Designing a minibinder against a Methanospirillum DUF123 protein

The target is a DUF123 domain-containing protein from Methanospirillum.

Target sequence: MKPGIYVLLLFGEGAVRIGSLGTISFSPGFYSYVGSALGPGGLARVSRHMMVALARDRKPRWHIDYLLMNPGFRLVQVFCAATLERLECPLAQAINLPPIQRFGSSDCSCKGHLFFSPDNPEKVIIAAFDAIRLHPMIKQPTLSRHFPRKEFGNV

Starting binder sequence: MYNFTDEDVKVLMELSRLIDIYGYSHGDIFLKEIEKLEQKEVKDYFTRLINEGGEKAFRKLFDSLYEILFDLI

Co-folded model of the target and the binder:
Amino acid sequence: MKPGIYVLLLFGEGAVRIGSLGTISFSPGFYSYVGSALGPGGLARVSRHMMVALARDRKPRWHIDYLLMNPGFRLVQVFCAATLERLECPLAQAINLPPIQRFGSSDCSCKGHLFFSPDNPEKVIIAAFDAIRLHPMIKQPTLSRHFPRKEFGNV
Amino acid sequence: MYNFTDEDVKVLMELSRLIDIYGYSHGDIFLKEIEKLEQKEVKDYFTRLINEGGEKAFRKLFDSLYEILFDLI
């Protein structure tokens, strides 16, 4: 899949143990997670995140996995756009919502970020993508048995 | 358009889990799960890639799997 950036929009609440960070209390509301997929496999990471949220069938590997796996949280929407540019930090700044201080707290604010909103931030997220001149594909992760035909192997 | 059975969806989701555990190794484990697919076109393609082996073949399989899962959801 192509390289890019993405936002995972969760709705949830509760006290959740986040690996070595310990337990974080999450107020009821919406949580926007900003991530980049510039490494091998590109936006395939977004497909993996959706599978984790729907199946809840594996050991958490990243901090976001603890929320995706938690029954107090639901993955509401995914926003993704293809790009070769390092736009994660500009996107996170453009969202401009209260951050979860302990979540994604590295020495660099350009890493994956988690933001809180009491109301649905969909319009805020779309405007943030517009501010960096990208138009996201927006999905609501639900299972379907219908799959558009595509050629596999040689064409 | 491919039609996936409930069993096919379970297999595709399990293959995603196996990627997290085994990465580009243990093709026999992937093959055992792929053999459960009822959808013939995807089954034959994934079986061919596992039998080819190597990092390039595994990457093609993973890319195709995640494209299917992205569109399926």

Every structure and binding outcome described here is a computational prediction, not a measurement.

The first design carries Arg17Lys/Leu72Asp and is predicted to underperform the starting binder, our initial running best. Lys17, in the binder's first helix, still lies against target Asp57 and Arg58. In the fourth helix, Asp72 gives up leucine's packing on target Ser144 and Arg145 and its backbone hydrogen bond to Ser144, bonding instead to target Lys139 as the binder shifts. That loss may explain the result, and neither mutation is kept.

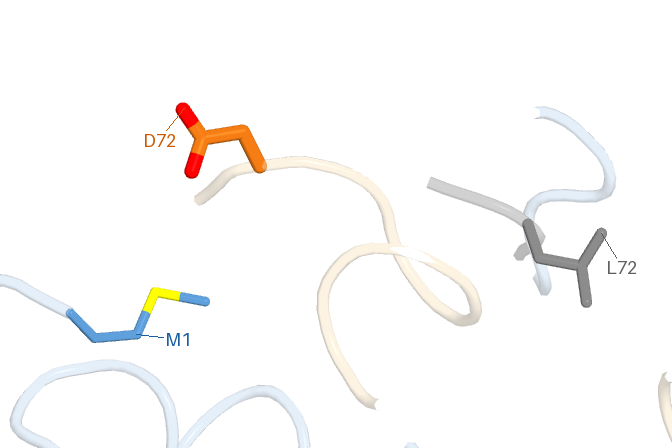
Leu72Asp near target Met1, with the old binder laid onto the new pose, the old side chain in gray, the new one in orange and the target in blue. Here and below, any dashes link polar atoms that lie close in one sampled model; a bond that most other predictions lack is treated as absent in the text.

For Ile21Asn/Asp63Leu, the prediction is an improvement on the running best. Position 21, in the first helix, has no lasting target contact either way. In the fourth helix, Asp63 only grazes target Met1 and Gly41, whereas Leu63 settles against Gly41, and neighboring binder Phe62 gains contact with target Ala44. A nonpolar side chain plausibly suits this patch better than a carboxylate, which is costly to strip of water. Both mutations carry forward.

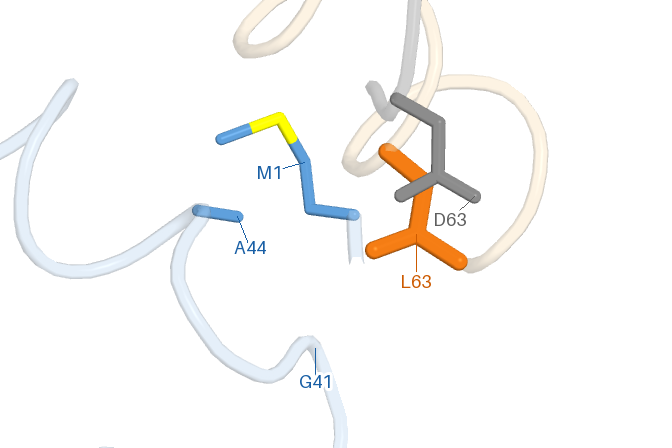
Asp63Leu beside target Met1, Gly41 and Ala44.

The binder with Met13Thr/Arg17Val is expected to bind far less avidly than the running best, and it cannot be placed reliably on the target. Before the change, Met13 rests on target Met51, Ala55 and Leu143, and Arg17 on target Asp57 and Arg58. Both replacements are short and beta-branched, so they may lose reach and also weaken the first helix. The pair is dropped.

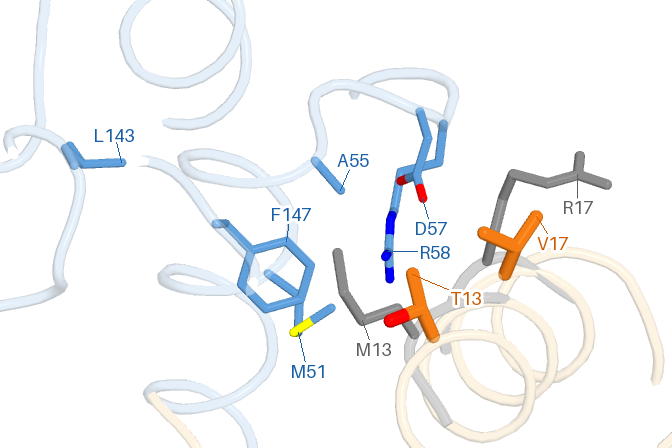
Met13Thr/Arg17Val with target Met51, Ala55, Asp57, Arg58 and Leu143.

With Asp20Glu/Ala57Gly/Phe62Arg/Ile73Thr included, the binder is predicted to track the running best closely. Glu20, in the first helix, keeps salt bridges to target Arg48 and Arg61 but loses Arg58. Binder position 57 stays out of contact, and Arg62 gives up target Ala44. At the binder's tip, Thr73 retains target Met50 and Leu143, releases Met51, Leu54 and Thr142, and adds a backbone hydrogen bond to target Lys139. Gains and losses may cancel, and the running best stands.

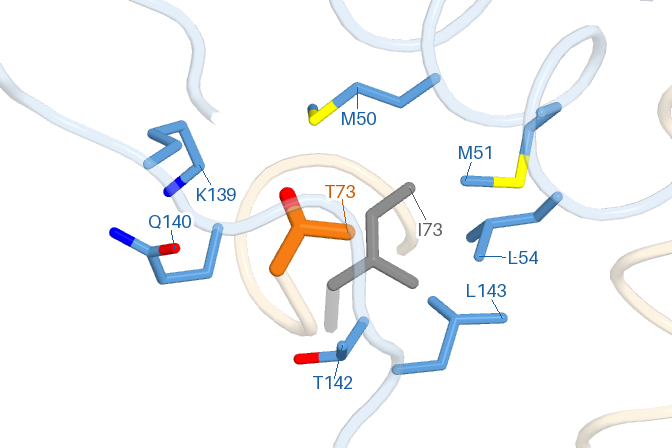
Ile73Thr among target Met50, Met51, Leu54, Lys139 and Leu143.

Our calculations indicate that Leu63Glu/Phe70Ala strongly disfavors complex formation, leaving no trustworthy binding arrangement. In the running best, Phe70 extends from the fourth helix to target Met1, Ser47, Met50, Met137 and Lys139. Alanine would leave this methionine-rich pocket largely empty, while Glu63 returns a negative charge to the area near target Gly41. Either could hurt, and both are discarded.

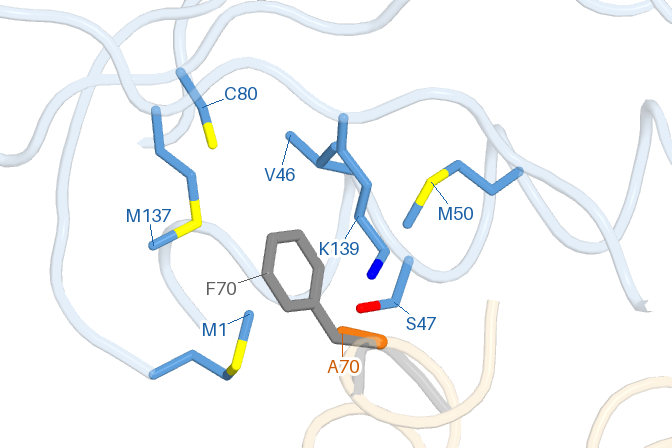
Phe70Ala laid onto the earlier pose, with target Met1, Met50, Cys80 and Met137.

Relative to the running best, Arg59Val/Ile73Val seems in the calculations to disfavor the complex sharply, with no dependable pose. Arg59, in the fourth helix, only brushes target Pro40, while Ile73 contacts target Met50, Met51, Leu54, Thr142 and Leu143. Since the similarly sized threonine was tolerated at position 73, these contacts do not readily explain so large a drop. The design is set aside.

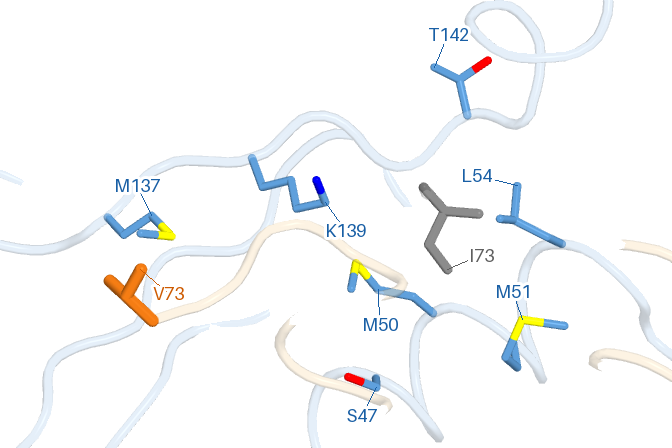
Ile73Val laid onto the earlier pose, near target Met50, Met51, Leu54 and Thr142.

Next is the binder carrying Leu63Ile/Glu67Phe/Phe70Leu/Leu72Gln, which is predicted to fall far short of the running best. No convincing complex emerges. All four positions lie in the fourth helix, where Leu63 meets target Gly41, Glu67 meets target Met1, Phe70 fills its pocket and Leu72 skims target Thr142. Losing the ring at position 70 is one plausible cause among several, and nothing is retained.

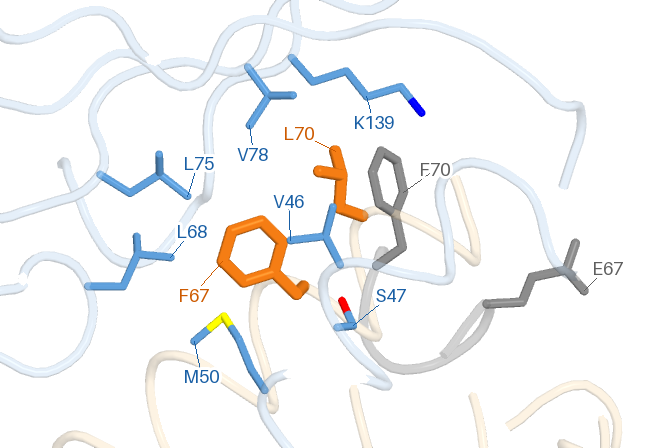
Phe70Leu and Glu67Phe with target Val46, Ser47, Met50 and Lys139.

For Arg17His/Ile73His, the computed result is a large regression from the running best, again without a reliable pose. Histidine is shorter than arginine and mostly neutral, so it may serve poorly beside target Asp57. At position 73, its polar ring may fit badly among target Met50, Met51 and Leu54. Neither mutation goes forward.

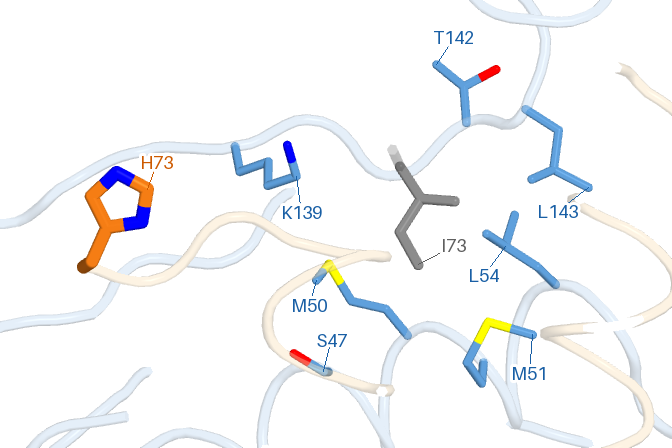
Ile73His laid onto the earlier pose, among target Met50, Met51, Leu54 and Leu143.

The binder with Asp20Glu/Leu72Ile should, by prediction, bind less avidly than the running best. Glu20 preserves the salt bridges to target Arg48, Arg58 and Arg61, and Ile72 gains a backbone hydrogen bond with target Ser144. Binder Val9 loses target Phe147, but the contacts otherwise offer little explanation. The running best is unchanged.

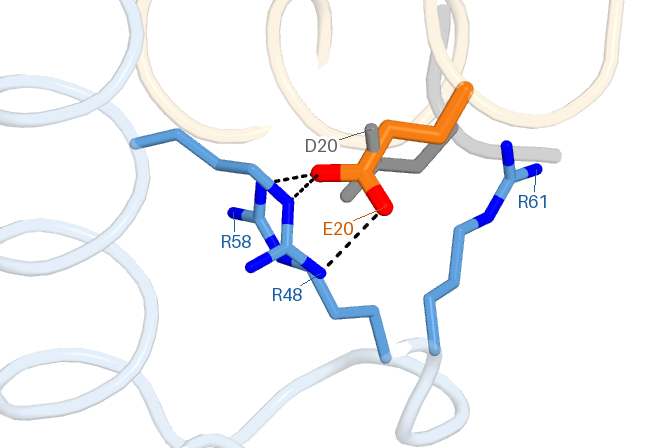
Asp20Glu with target Arg48, Arg58 and Arg61.

With Asp6Asn/Phe70Leu in place, the binder is expected to underperform the running best by a wide margin, and its position on the target becomes uncertain. Asp6, in the first helix, has no persistent contact in the running best, so suspicion falls mainly on Leu70. Leucine is hydrophobic but may lack the breadth to span target Met1, Met50 and Met137. This pair is dropped too.

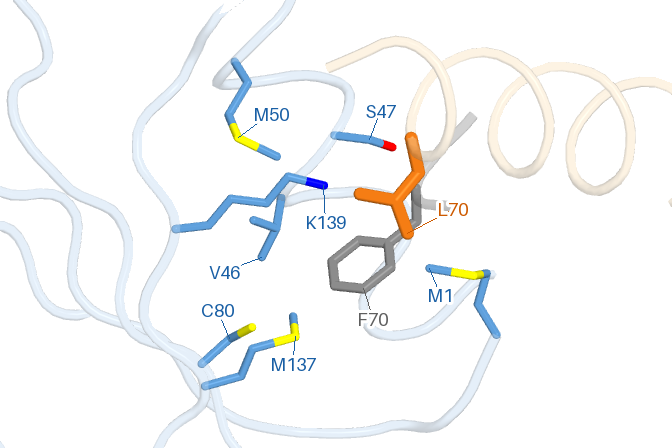
Phe70Leu surrounded by target Met1, Val46, Met50, Cys80 and Met137.

Our calculations indicate that Glu14Ala/Arg48Lys/Phe62Tyr/Ile73Thr favors complex formation. Ala14 removes a first-helix negative charge close to target Asp57, which probably relieves repulsion. Binder position 48, in the third helix, stays off the interface, and Tyr62 touches target Ala44 as phenylalanine did. Thr73 loses isoleucine's hydrophobic contacts and only grazes target Met137 and Lys139. The binder also shifts, bringing its Met1 against target His146 and its Tyr2 against target Phe147. The credit cannot be divided, and all four mutations join the running best.

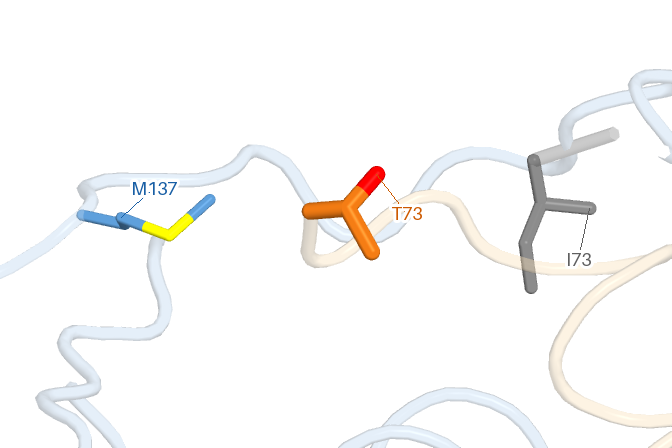
Ile73Thr near target Met137, with the old binder laid onto the new pose.

Relative to this running best, Arg17Glu/Asp20Glu is predicted to disfavor the complex heavily, and no clear pose is found. Arg17 forms a salt bridge with target Asp57 in the running best, so glutamate would turn attraction into repulsion. The longer Glu20 may also disturb pairing with target Arg48 and Arg58. Both are rejected.

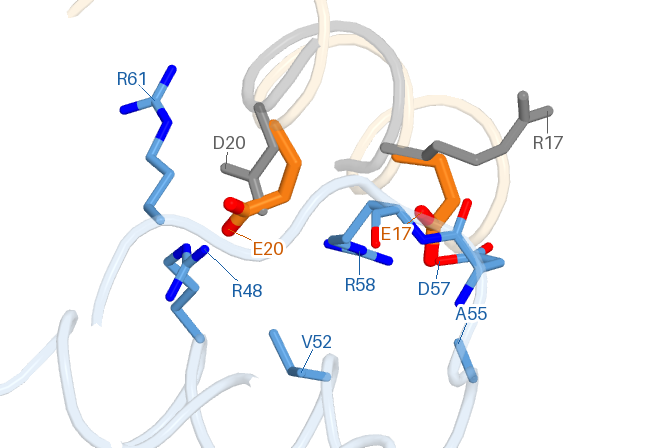
Arg17Glu/Asp20Glu laid onto the earlier pose, with target Arg48, Asp57, Arg58 and Arg61.

The design carrying Val11Thr/Gly23Asp is predicted to outperform the running best. Neither position 11, in the first helix, nor position 23, in the following loop, holds a target contact before or after. Elsewhere, binder Val9 gains target Leu143 and binder Met13 gains target Leu54 and Leu143, while binder Leu69 loses target Leu143 and Ser144. The benefit is presumably indirect, perhaps through the seating of the first helix. Both mutations carry forward.

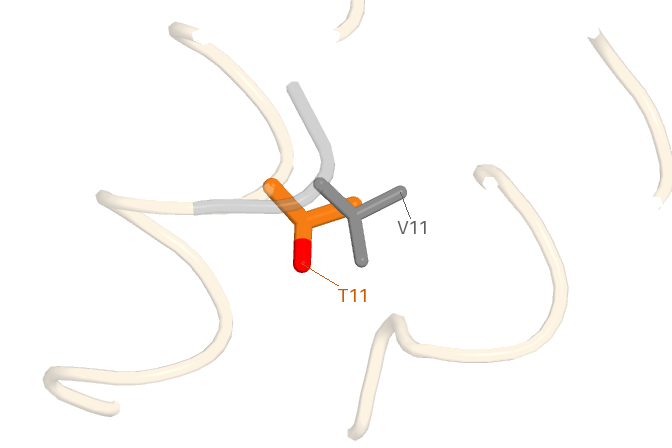
Val11Thr, with no target residue close enough to be drawn.

Asp20Glu/Tyr45Arg comes out as a predicted regression from the running best. Glu20 keeps the salt bridge to target Arg48 but loses the one to Arg58. In the third helix, Arg45 abandons tyrosine's contact with target Phe152, and binder Tyr2 also loses its packing and backbone hydrogen bond with target Phe147. A looser hold on this aromatic target loop may contribute, and the design is not kept.

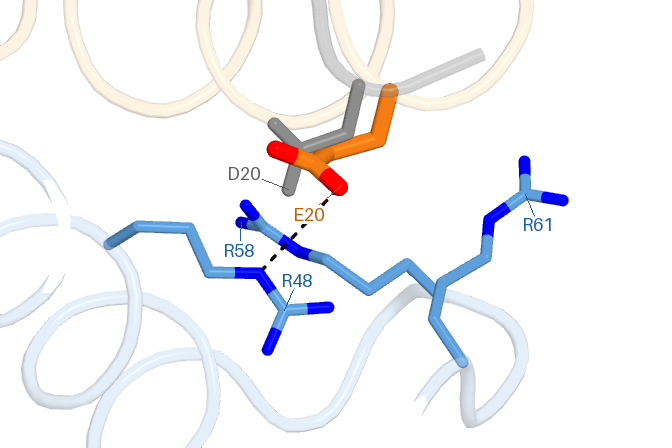
Asp20Glu beside target Arg48, Arg58 and Arg61.

The binder with Arg59Asn/Phe70Tyr is expected to bind less avidly than the running best. Binder position 59 has no stable contact in either form. Tyr70 stays in the pocket but loses target Met50 and the backbone hydrogen bond to target Ser47. The ring seems to preserve the pose, while the added hydroxyl may be unwelcome in a largely nonpolar site. The binder keeps Arg59 and Phe70.

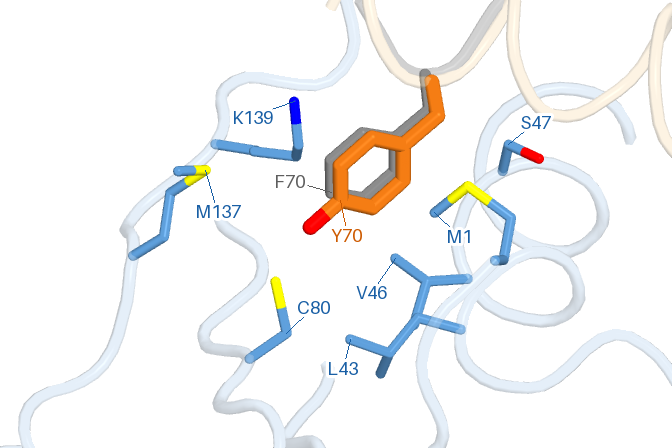
Phe70Tyr with target Met1, Val46, Ser47, Cys80, Met137 and Lys139.

With Asp20Tyr/Leu63Thr included, the binder is predicted to underperform the running best. Tyr20 hydrogen bonds to the backbone of target Lys59 and Arg61, but forfeits the salt bridges to target Arg48 and Arg58. Thr63 loses leucine's contact with target Gly41. The new bonds apparently fail to make up for the lost charge pairing and packing, so neither mutation stays.

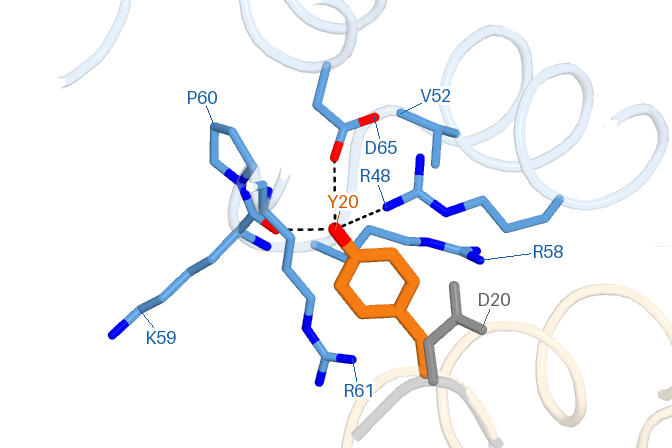
Asp20Tyr among target Arg48, Arg58, Lys59 and Arg61.

Our calculations indicate that Met13Thr/Asp20Glu disfavors complex formation. Where Met13 spans target Met51, Leu54, Ala55 and Leu143, Thr13 reaches only Met51, suggesting that this patch needs a long nonpolar side chain. Glu20 also trades target Arg58 for Arg61 as a salt bridge partner, so the cost may be shared. The running best holds.

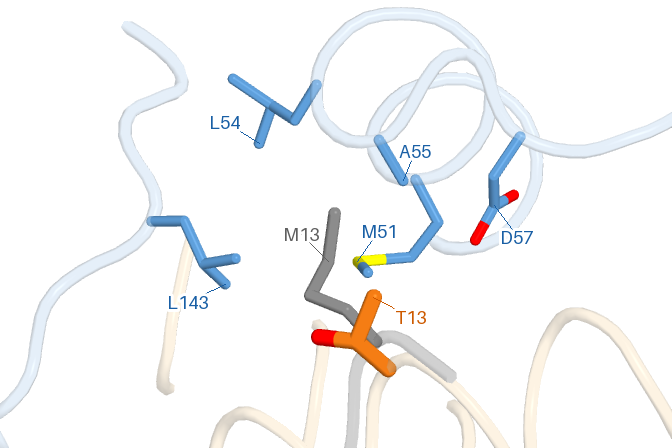
Met13Thr facing target Met51, Leu54, Ala55 and Leu143.

Relative to the running best, Met1Leu/Val9Glu/Ser16Trp/Leu63Asn is computed to disfavor the complex severely, with no credible pose. Beforehand, binder Met1 lies on target His146 and Phe147, Val9 on target Leu143 and Leu63 on target Gly41, while Ser16 hydrogen bonds to target Arg58. A charge against a leucine and a bulky ring in place of a small polar residue are both likely problems, though neither is tested alone. The design is discarded.

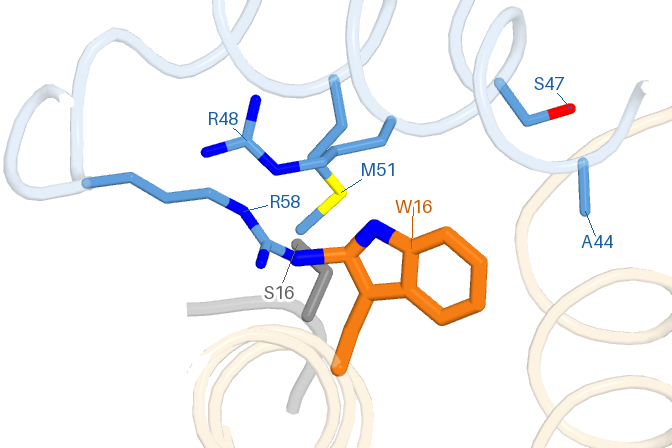
Ser16Trp with target Ala44, Ser47, Arg48, Met51 and Arg58.

The best design overall carries Val11Thr/Glu14Ala/Ile21Asn/Gly23Asp/Arg48Lys/Phe62Tyr/Asp63Leu/Ile73Thr. It is predicted to bind far better than the starting binder, with a confidently modelled interface.

Final binder sequence: MYNFTDEDVKTLMALSRLIDNYDYSHGDIFLKEIEKLEQKEVKDYFTKLINEGGEKAFRKLYLSLYEILFDLT

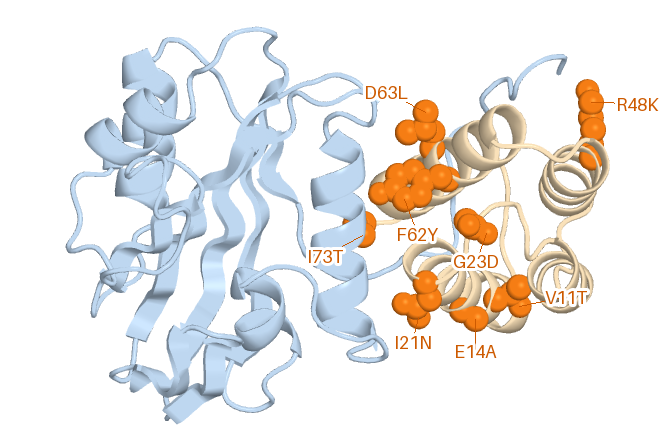
The final complex, with the target in pale blue, the binder in pale orange and side chains that differ from the start as orange spheres.

Because every design changes several residues, the lessons for individual positions are inferences. The predictions favor a hydrophobic center, with binder Phe70 in the pocket lined by target Met1, Val46, Met50, Cys80 and Met137, and binder Met13 across target Met51, Leu54, Ala55 and Leu143. Beside it they favor complementary charge: Arg17 near target Asp57, a neutral residue at binder position 14, and Asp20 against target Arg48 and Arg58. No design with Glu20 improves on its running best.

The favored binder also holds the target loop from Ser144 to Phe152, using backbone hydrogen bonds from its own Tyr2, Phe4 and Leu72 and aromatic packing from its Tyr45. Leucine appears to suit binder position 63, and threonine is tolerated at 73. The predictions argue against shrinking Phe70 or adding a hydroxyl to it, shortening Met13, replacing Arg17, and placing acidic side chains beside target Asp57 or against the target's nonpolar patches.